Reading a minibinder interface, mutation by mutation

The target is a helix-turn-helix domain-containing protein from an uncultured Cedecea species: MNDRQIIDDRLNMLMSSYFKSKRLERGLTGKQMGKLLCVSQQQISRYERGETVIPLSFMVFFLNSYAFNLNDFFDYISNGIAARYNLEVDDDYPCLNTGLPPYARM

The starting design is a 92-residue minibinder: DEEEIERIAEEALEALSSGDSKKIASPMSAFRSMGSNIEELIRAMLRRLKAKIEVALSSGEFFDDSVDDEFYSALAFVDEQHYRESKERRAR

Folding the sequences together gives this model.
Amino acid sequence: MNDRQIIDDRLNMLMSSYFKSKRLERGLTGKQMGKLLCVSQQQISRYERGETVIPLSFMVFFLNSYAFNLNDFFDYISNGIAARYNLEVDDDYPCLNTGLPPYARM
Amino acid sequence: DEEEIERIAEEALEALSSGDSKKIASPMSAFRSMGSNIEELIRAMLRRLKAKIEVALSSGEFFDDSVDDEFYSALAFVDEQHYRESKERRAR
Repeated sequence: MNDRQIIDDRLNMLMSSYFKSKRLERGLTGKQMGKLLCVSQQQISRYERGETVIPLSFMVFFLNSYAFNLNDFFDYISNGIAARYNLEVDDDYPCLNTGLPPYARM
Repeated sequence: DEEEIERIAEEALEALSSGDSKKIASPMSAFRSMGSNIEELIRAMLRRLKAKIEVALSSGEFFDDSVDDEFYSALAFVDEQHYRESKERRAR
């Protein structure tokens, strides 16, 4: 298992949540987002459920295209990583062992 | 000092991008000699990645796959170091 696979589960929750939240903030549908990124709306749904890794280039292009603050994104990621260890309560905070729910495979 | 943490962050990113896991030992040894906390290294590495992205955006370039790989490899490393340091503090 490579390092990218291990991180995909943990970071996908952060990335997916941010991606979906910002899409909804601008009132964009999954179809409109797919048109922006040249992918299907089904692929947008997979990104937002954390089933596939969102390319960093797609995230940055979307954020820049809709005048979101890139500093806010990097702060969000930094804080999400740090928050995993601020609770001291244990290992069940980050991405939780329950993880994201499975989805119907395409 | 700030110049040193920035140099260490750059070396760490280069080591992670190289695929040679032995290269990380040198910048991590220098980091530990400074006595700084791991959060300072995390933020310095993320600052450097953000700067690379901003340069690419200002020049109108798109990222290639190596930038994506560098980003995710750096975050994986930082996340693991942060977790390990937290556990070591509690075990004392």

The binder's third and fourth helices face a largely hydrophobic patch on the target, including helical residues Leu56, Val60, Phe74, Ile81 and Tyr85 and the loop from Val53 to Pro55. Every structure and effect on binding here comes from computation, not experiment. Each trial mutates the parent, the best binder so far, which stays in place unless a variant improves on it.

1. Binder Asp68 rests against target Pro55 and Leu56 and hydrogen-bonds to the backbone of Leu56 and Ser57, while binder Ser86 grazes target Tyr85. Do p.Asp68Met and p.Ser86His make the binder stickier? No, the prediction is less sticky. No reliable binding arrangement emerges. Methionine cannot replace a carboxylate's hydrogen bonds, a plausible cause, although either mutation could contribute.

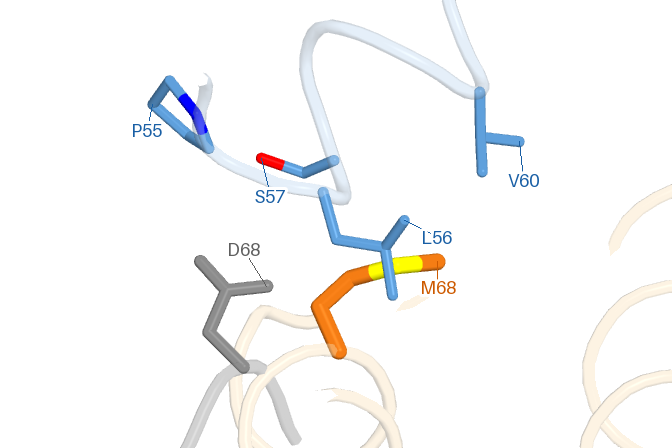
The p.Asp68Met site with target Pro55, Leu56, Ser57 and Val60, showing the old side chain in gray, the new in orange and target residues in blue. In every panel, a dashed line is a polar contact in that particular model; the discussion ignores those that don't recur across predictions.

2. Binder Leu46 lies against target Ser78, Asp68 holds the target backbone, and His82 meets target Ile81 and Tyr85. After p.Leu46His, p.Asp68Leu and p.His82Thr, does predicted binding go down? Yes, sharply. The complex cannot be modelled with confidence. Position 68 again loses its hydrogen-bond acceptor, but altered packing at the other positions may matter as much.

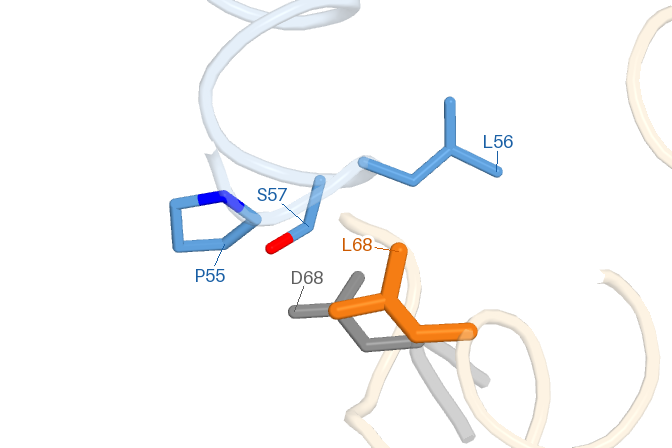
The p.Asp68Leu site with target Pro55, Leu56 and Ser57.

3. Arg90, late in the binder's fourth helix, has no lasting contact with the target. With p.Arg90Lys, does the binder attach better? No, it is expected to attach about as before. The lysine brushes target Asp92, and binder Leu46 picks up target Ile77. Keeping the charge at a peripheral position probably changes little.

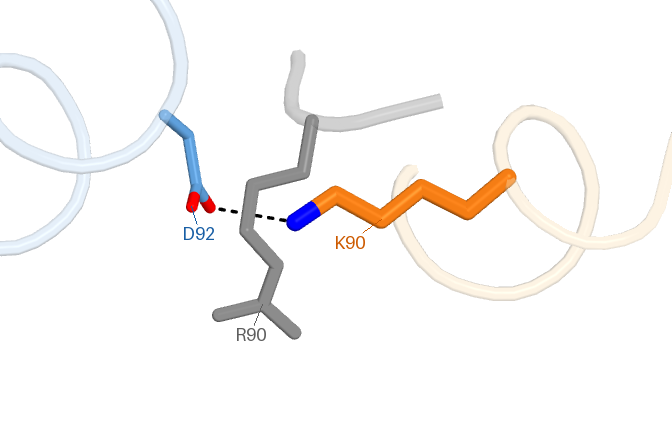
The p.Arg90Lys site with target Asp92, the parent superimposed on the new pose.

4. Binder Leu46 touches target Ser78, and Phe71 presses against target Leu56 and Phe74. Are p.Leu46Glu and p.Phe71Leu positive, negative or null for predicted affinity? Most likely strongly negative. The binder finds no convincing placement. Burying a charge and shrinking an aromatic side chain could each spoil this greasy patch.

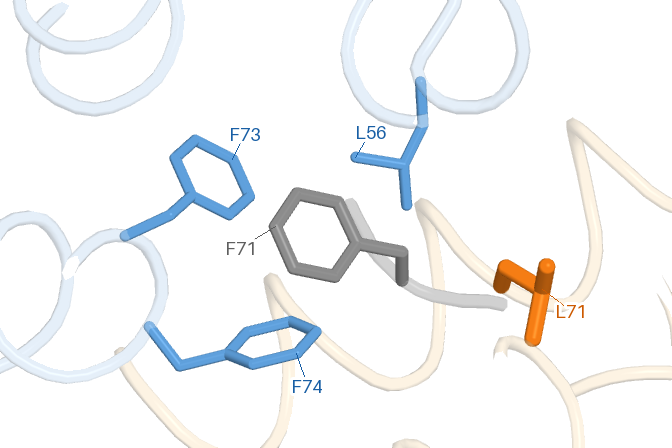
The p.Phe71Leu site with target Leu56, Phe73 and Phe74.

5. Binder Glu80 makes no regular contact, while Tyr83 leans on target Tyr85. Do p.Glu80Asp and p.Tyr83Asp make the binder stickier? No, it is modelled as about equally sticky. Asp80 stays free and Asp83 skims target Arg84. Binder Asp79 loses its hydrogen bond to target Tyr85, while binder Ile38 gains contact with that ring. The binder's Tyr83 ring appears dispensable here.

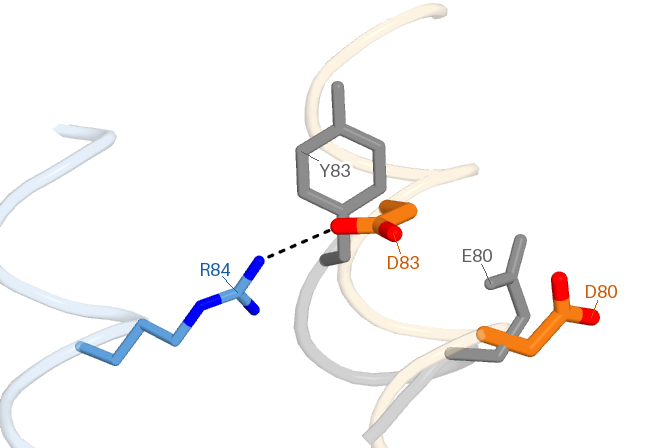
The p.Tyr83Asp and p.Glu80Asp sites with target Arg84, the parent superimposed on the new pose.

6. His82, in the binder's fourth helix, sits against target Ile81 and Tyr85. After p.His82Tyr, does binding go down? No, predicted binding goes up instead. Tyrosine keeps the same partners, and its larger ring probably covers their nonpolar surfaces more fully. This mutation acts alone, so it earns the credit and enters the parent.

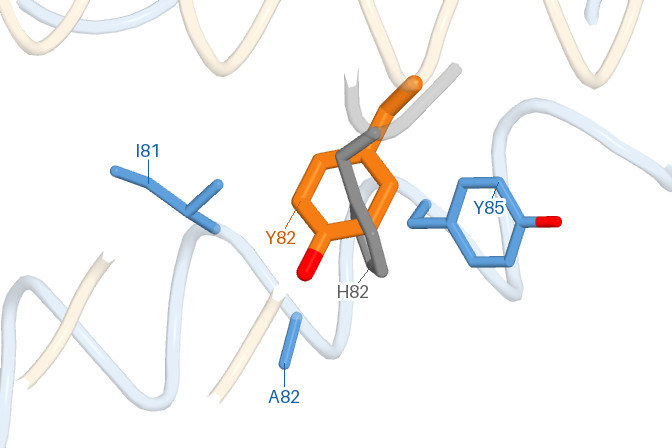
The p.His82Tyr site with target Ile81, Ala82 and Tyr85.

7. Binder Leu46 now touches target Phe74 and Ser78, while Asp65 and Tyr83 have no persistent partners. With p.Leu46Lys, p.Asp65Pro and p.Tyr83Phe, does the binder attach better? No, it is predicted to attach far less well. No dependable pose appears. Lysine brings charge to a hydrophobic contact, and proline may disturb the fourth helix, so the cause remains ambiguous.

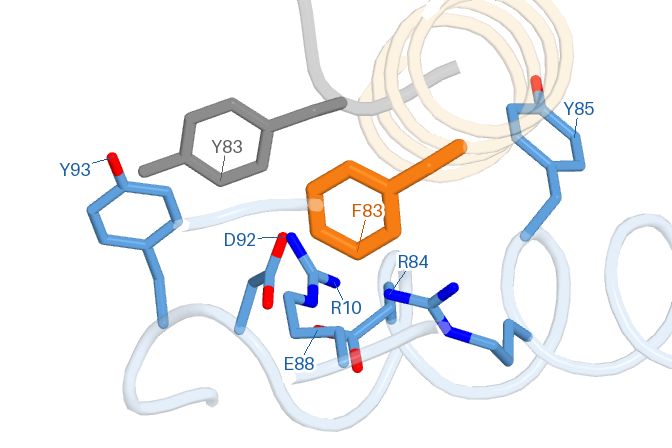
The p.Tyr83Phe site with target Arg84, Tyr85 and neighboring residues, the variant superimposed on the parent's pose.

8. Binder Tyr72 nestles against target Met15 and Val53 and hydrogen-bonds to the backbone of Ile54. Is p.Tyr72Ile positive, negative or null for predicted affinity? Negative, most likely. Isoleucine touches target Arg4 instead. Binder Asp68 also loses its bond to the target's Ser57 backbone, and binder Phe71 leaves target Met15. Tyrosine's reach and hydroxyl seem to secure this region in a way that hydrophobicity alone cannot.

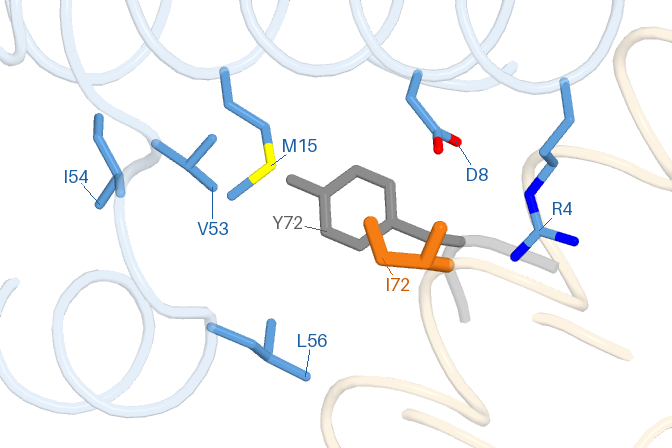
The p.Tyr72Ile site with target Arg4, Asp8, Met15, Val53, Ile54 and Leu56.

9. Binder Ile42 hardly reaches target Ser78, while Asp79 touches target Ile7 and forms a salt bridge with Arg84. Do p.Ile42Gln and p.Asp79Lys make the binder stickier? Yes, stickier in the model. The binder shifts, with Gln42 hydrogen-bonding to the target's Ser78 backbone and contacting Ile81, and Lys79 pairing with target Asp8. These polar contacts may outweigh lost packing, including binder Phe71 on target Phe74. Both mutations carry forward, their separate contributions unknown.

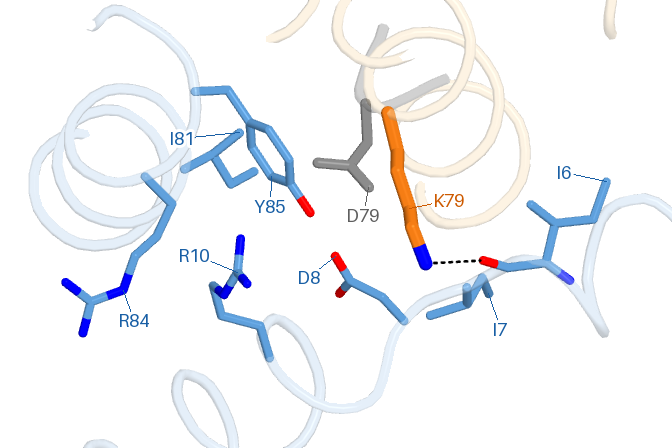
The p.Asp79Lys site with target Ile7, Asp8, Arg84 and neighboring residues.

10. Ser17, in the binder's first helix, is clear of the target, whereas Ala76 fits against target Ile6. After p.Ser17Ala and p.Ala76Ile, does predicted binding go down? Yes, steeply. The pose moves, Ile76 only grazes target Ile7 and Tyr103, and binder Lys79 loses its salt bridge to target Asp8. The branched side chain may be too bulky here, though it is not tested alone.

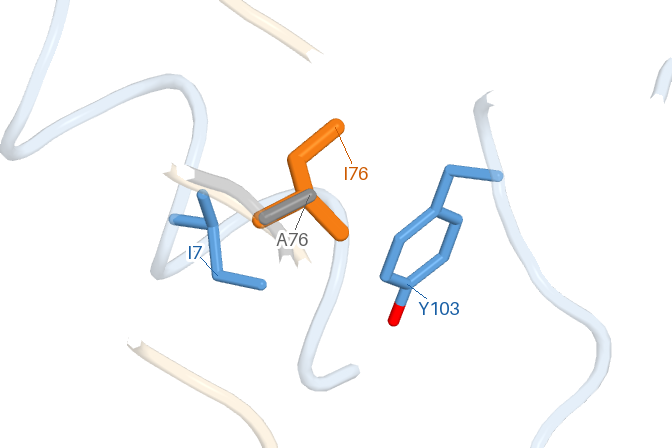
The p.Ala76Ile site with target Ile7 and Tyr103, the parent superimposed on the new pose.

11. In the binder's loops, Ser36 has no steady partner and Phe63 touches target Phe61. With p.Ser36Ala and p.Phe63Val, does the binder attach better? Yes, it is predicted to attach better. Ala36 remains free, Val63 meets target Val60, and binder Leu49 and Val67 gain contact with target Leu56. A smaller loop residue may let the helices settle closer. The parent takes both mutations.

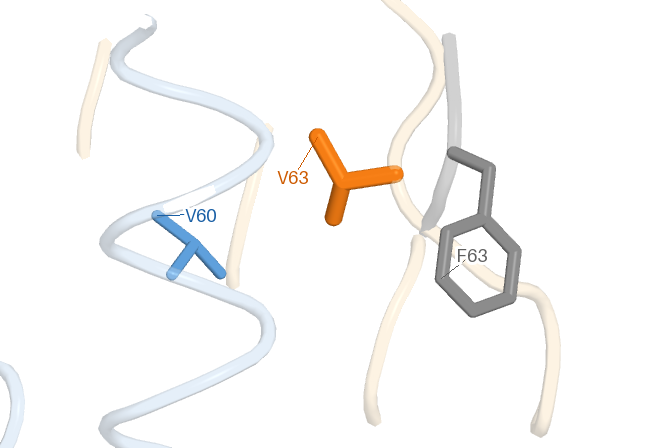
The p.Phe63Val site with target Val60, the parent superimposed on the new pose.

12. Binder Glu39 contacts target Ala82, Leu57 covers target Val60 and Asn64, and Tyr82 rests on target Tyr85. Are p.Glu39Met, p.Leu57Lys and p.Tyr82Glu positive, negative or null for predicted affinity? Very negative, most likely. Met39 and Glu82 keep their partners, but Lys57 loses target Val60, and binder Gln42 and Arg43 lose hydrogen bonds to target Ser78 and Asn79. Placing charges against nonpolar surfaces is a plausible shared cause.

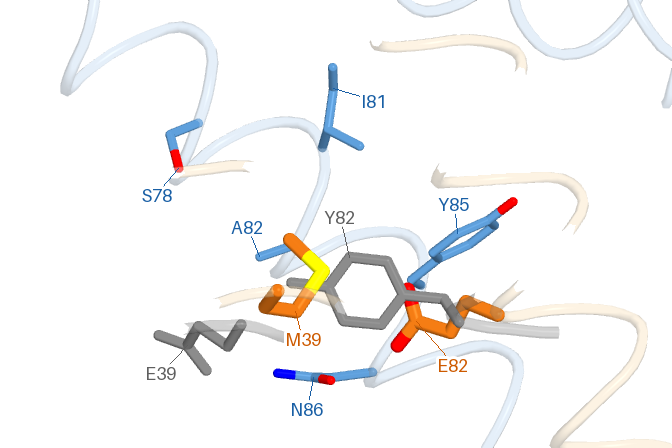
The p.Glu39Met and p.Tyr82Glu sites with target Ser78, Ile81, Ala82, Tyr85 and Asn86.

13. Binder Glu54 just reaches target Asn71, and Arg90 skims target Asp91. Do p.Glu54Val and p.Arg90Leu make the binder stickier? No, the prediction is much less sticky. Val54 brushes target Leu70 and Leu90 has no lasting partner. Elsewhere, binder Arg43 comes off target Ser78, and binder Ile53 off target Leu56. The mutated residues' faint contacts do not explain so large a drop.

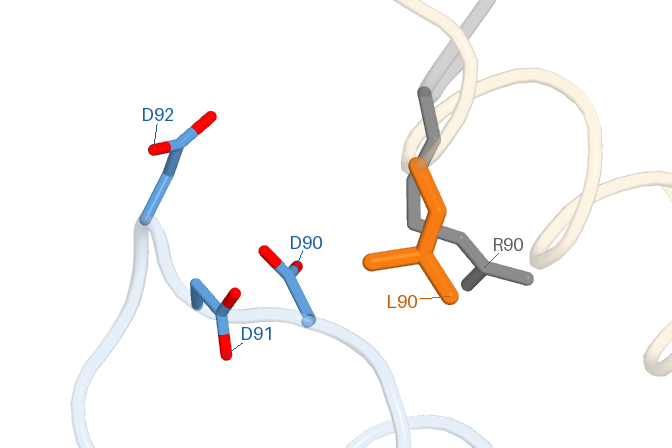
The p.Arg90Leu site with target Asp90, Asp91 and Asp92.

14. Binder Arg43 touches target Ser78 and hydrogen-bonds to Asn79, Leu75 meets target Leu11, and Lys79 now lies along target Ile7 and Tyr85. After p.Arg43Phe, p.Leu75Glu and p.Lys79Met, does predicted binding go down? Yes, a long way. The model offers no trustworthy arrangement. Losing a hydrogen-bond donor, putting a carboxylate against leucine and removing lysine's charge could all contribute.

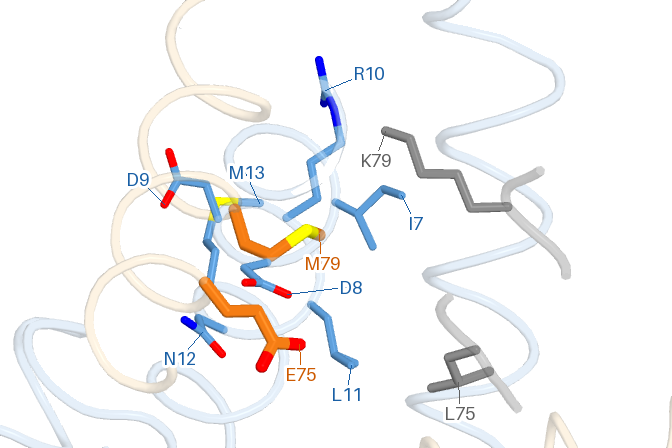
The p.Lys79Met and p.Leu75Glu sites with target Ile7 through Met13, the variant superimposed on the parent's pose.

15. Leu49, in the binder's third helix, presses on target Leu56, while Tyr83 has no consistent contact. With p.Leu49Gly and p.Tyr83Ala, does the binder attach better? No, it is expected to attach much less well. Its placement becomes uncertain. Since aspartate is tolerated at position 83 in trial 5, suspicion falls on glycine, which removes packing and tends to destabilize helices.

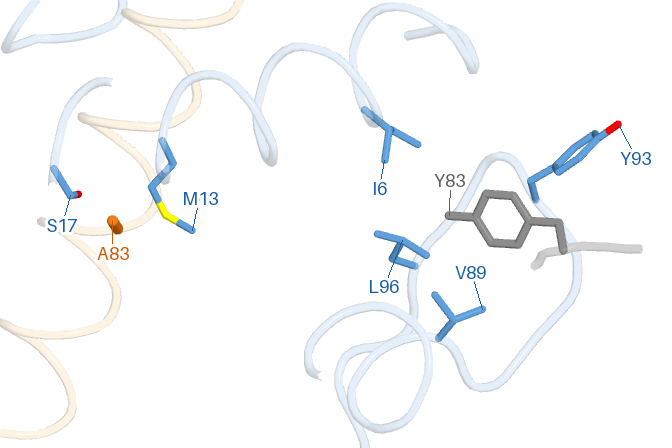
The p.Tyr83Ala site with target Val89, Tyr93, Leu96 and neighboring residues, the variant superimposed on the parent's pose.

16. Binder Ala51, Gln81 and Ser86 all lack steady target contacts. Are p.Ala51Gly, p.Gln81Glu and p.Ser86Glu positive, negative or null for predicted affinity? Positive, most likely. Only Glu86 reaches the target, grazing Leu96. Binder Glu39 gains target Tyr85 and binder Tyr72 gains packing on target Ile54, but binder Val63 leaves target Val60 and binder Lys79 nears the like-charged target Arg84. These contacts offer no clear explanation. All three mutations join the parent.

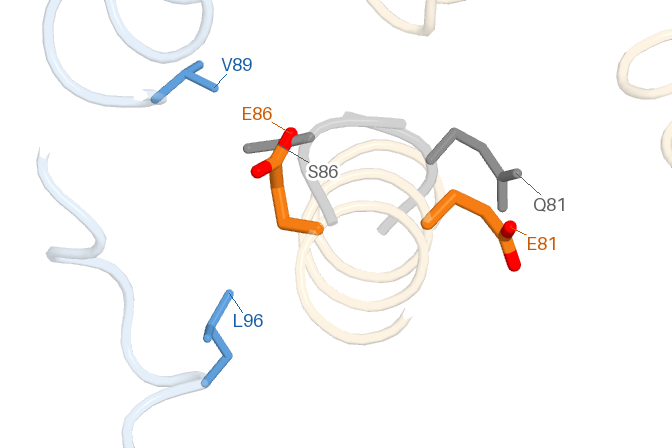
The p.Ser86Glu and p.Gln81Glu sites with target Val89 and Leu96.

17. Binder Leu46 spans target Phe74 and Ser78, while Asp69 has no stable partner. Do p.Leu46Ile and p.Asp69Arg make the binder stickier? No, it is modelled as less sticky. Ile46 keeps target Phe74 but loses Ser78, and Arg69 finds no partner. Leucine's shape may fit better, although the charge reversal could also matter.

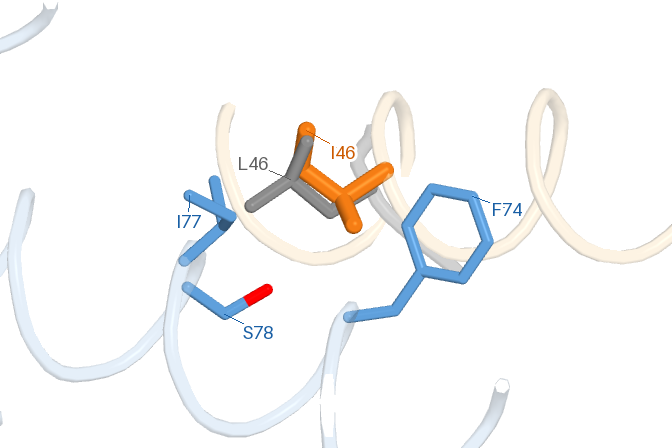
The p.Leu46Ile site with target Phe74, Ile77 and Ser78.

18. Binder Ser17 and Ser18 lie outside the interface, while Ile53 fits among target Leu56, Val60 and Phe74. After p.Ser17Ala, p.Ser18Arg and p.Ile53Val, does predicted binding go down? Yes, it does. Ala17 and Arg18 remain unengaged, and Val53 on the binder retains only target Val60. The shorter side chain probably underfills this hollow, though it is not tested alone.

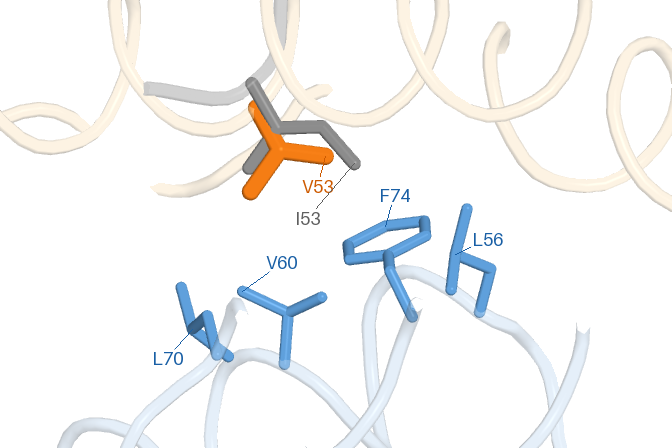
The p.Ile53Val site with target Leu56, Val60, Leu70 and Phe74.

The best design comes from trial 16 and is predicted to bind far better than the start, with a confidently modelled interface. It carries p.Ser36Ala, p.Ile42Gln, p.Ala51Gly, p.Phe63Val, p.Asp79Lys, p.Gln81Glu, p.His82Tyr and p.Ser86Glu.

Its sequence is: DEEEIERIAEEALEALSSGDSKKIASPMSAFRSMGANIEELQRAMLRRLKGKIEVALSSGEFVDDSVDDEFYSALAFVKEEYYREEKERRAR

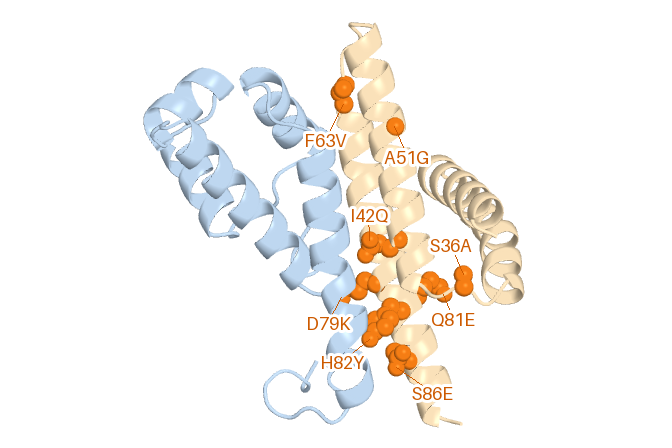
The whole final complex, with the target in pale blue, the binder in pale orange and side chains that differ from the start as orange spheres.

For this target, the predictions favor a well-filled hydrophobic center. Binder Leu46, Ile53 and Phe71 cover target Leu56 and Phe74 between them, and binder Leu75 meets target Leu11. Around that center, they favor polar groups with definite partners: binder Asp68 at the backbone of target Leu56 and Ser57, Arg43 at target Asn79, and Lys50, never varied, at target Asn71.

The clearest evidence, from lone mutations, supports tyrosine at binder position 72, reaching the target's Ile54 backbone, and at position 82, against target Tyr85. Gln42 with Lys79, and Ala36 with Val63, are supported only as pairs.

The predictions argue against charging or shrinking the central side chains, making binder position 68 nonpolar, placing glycine at 49 or adding bulk at 76. These warnings come from combined mutations, so each remains an inference.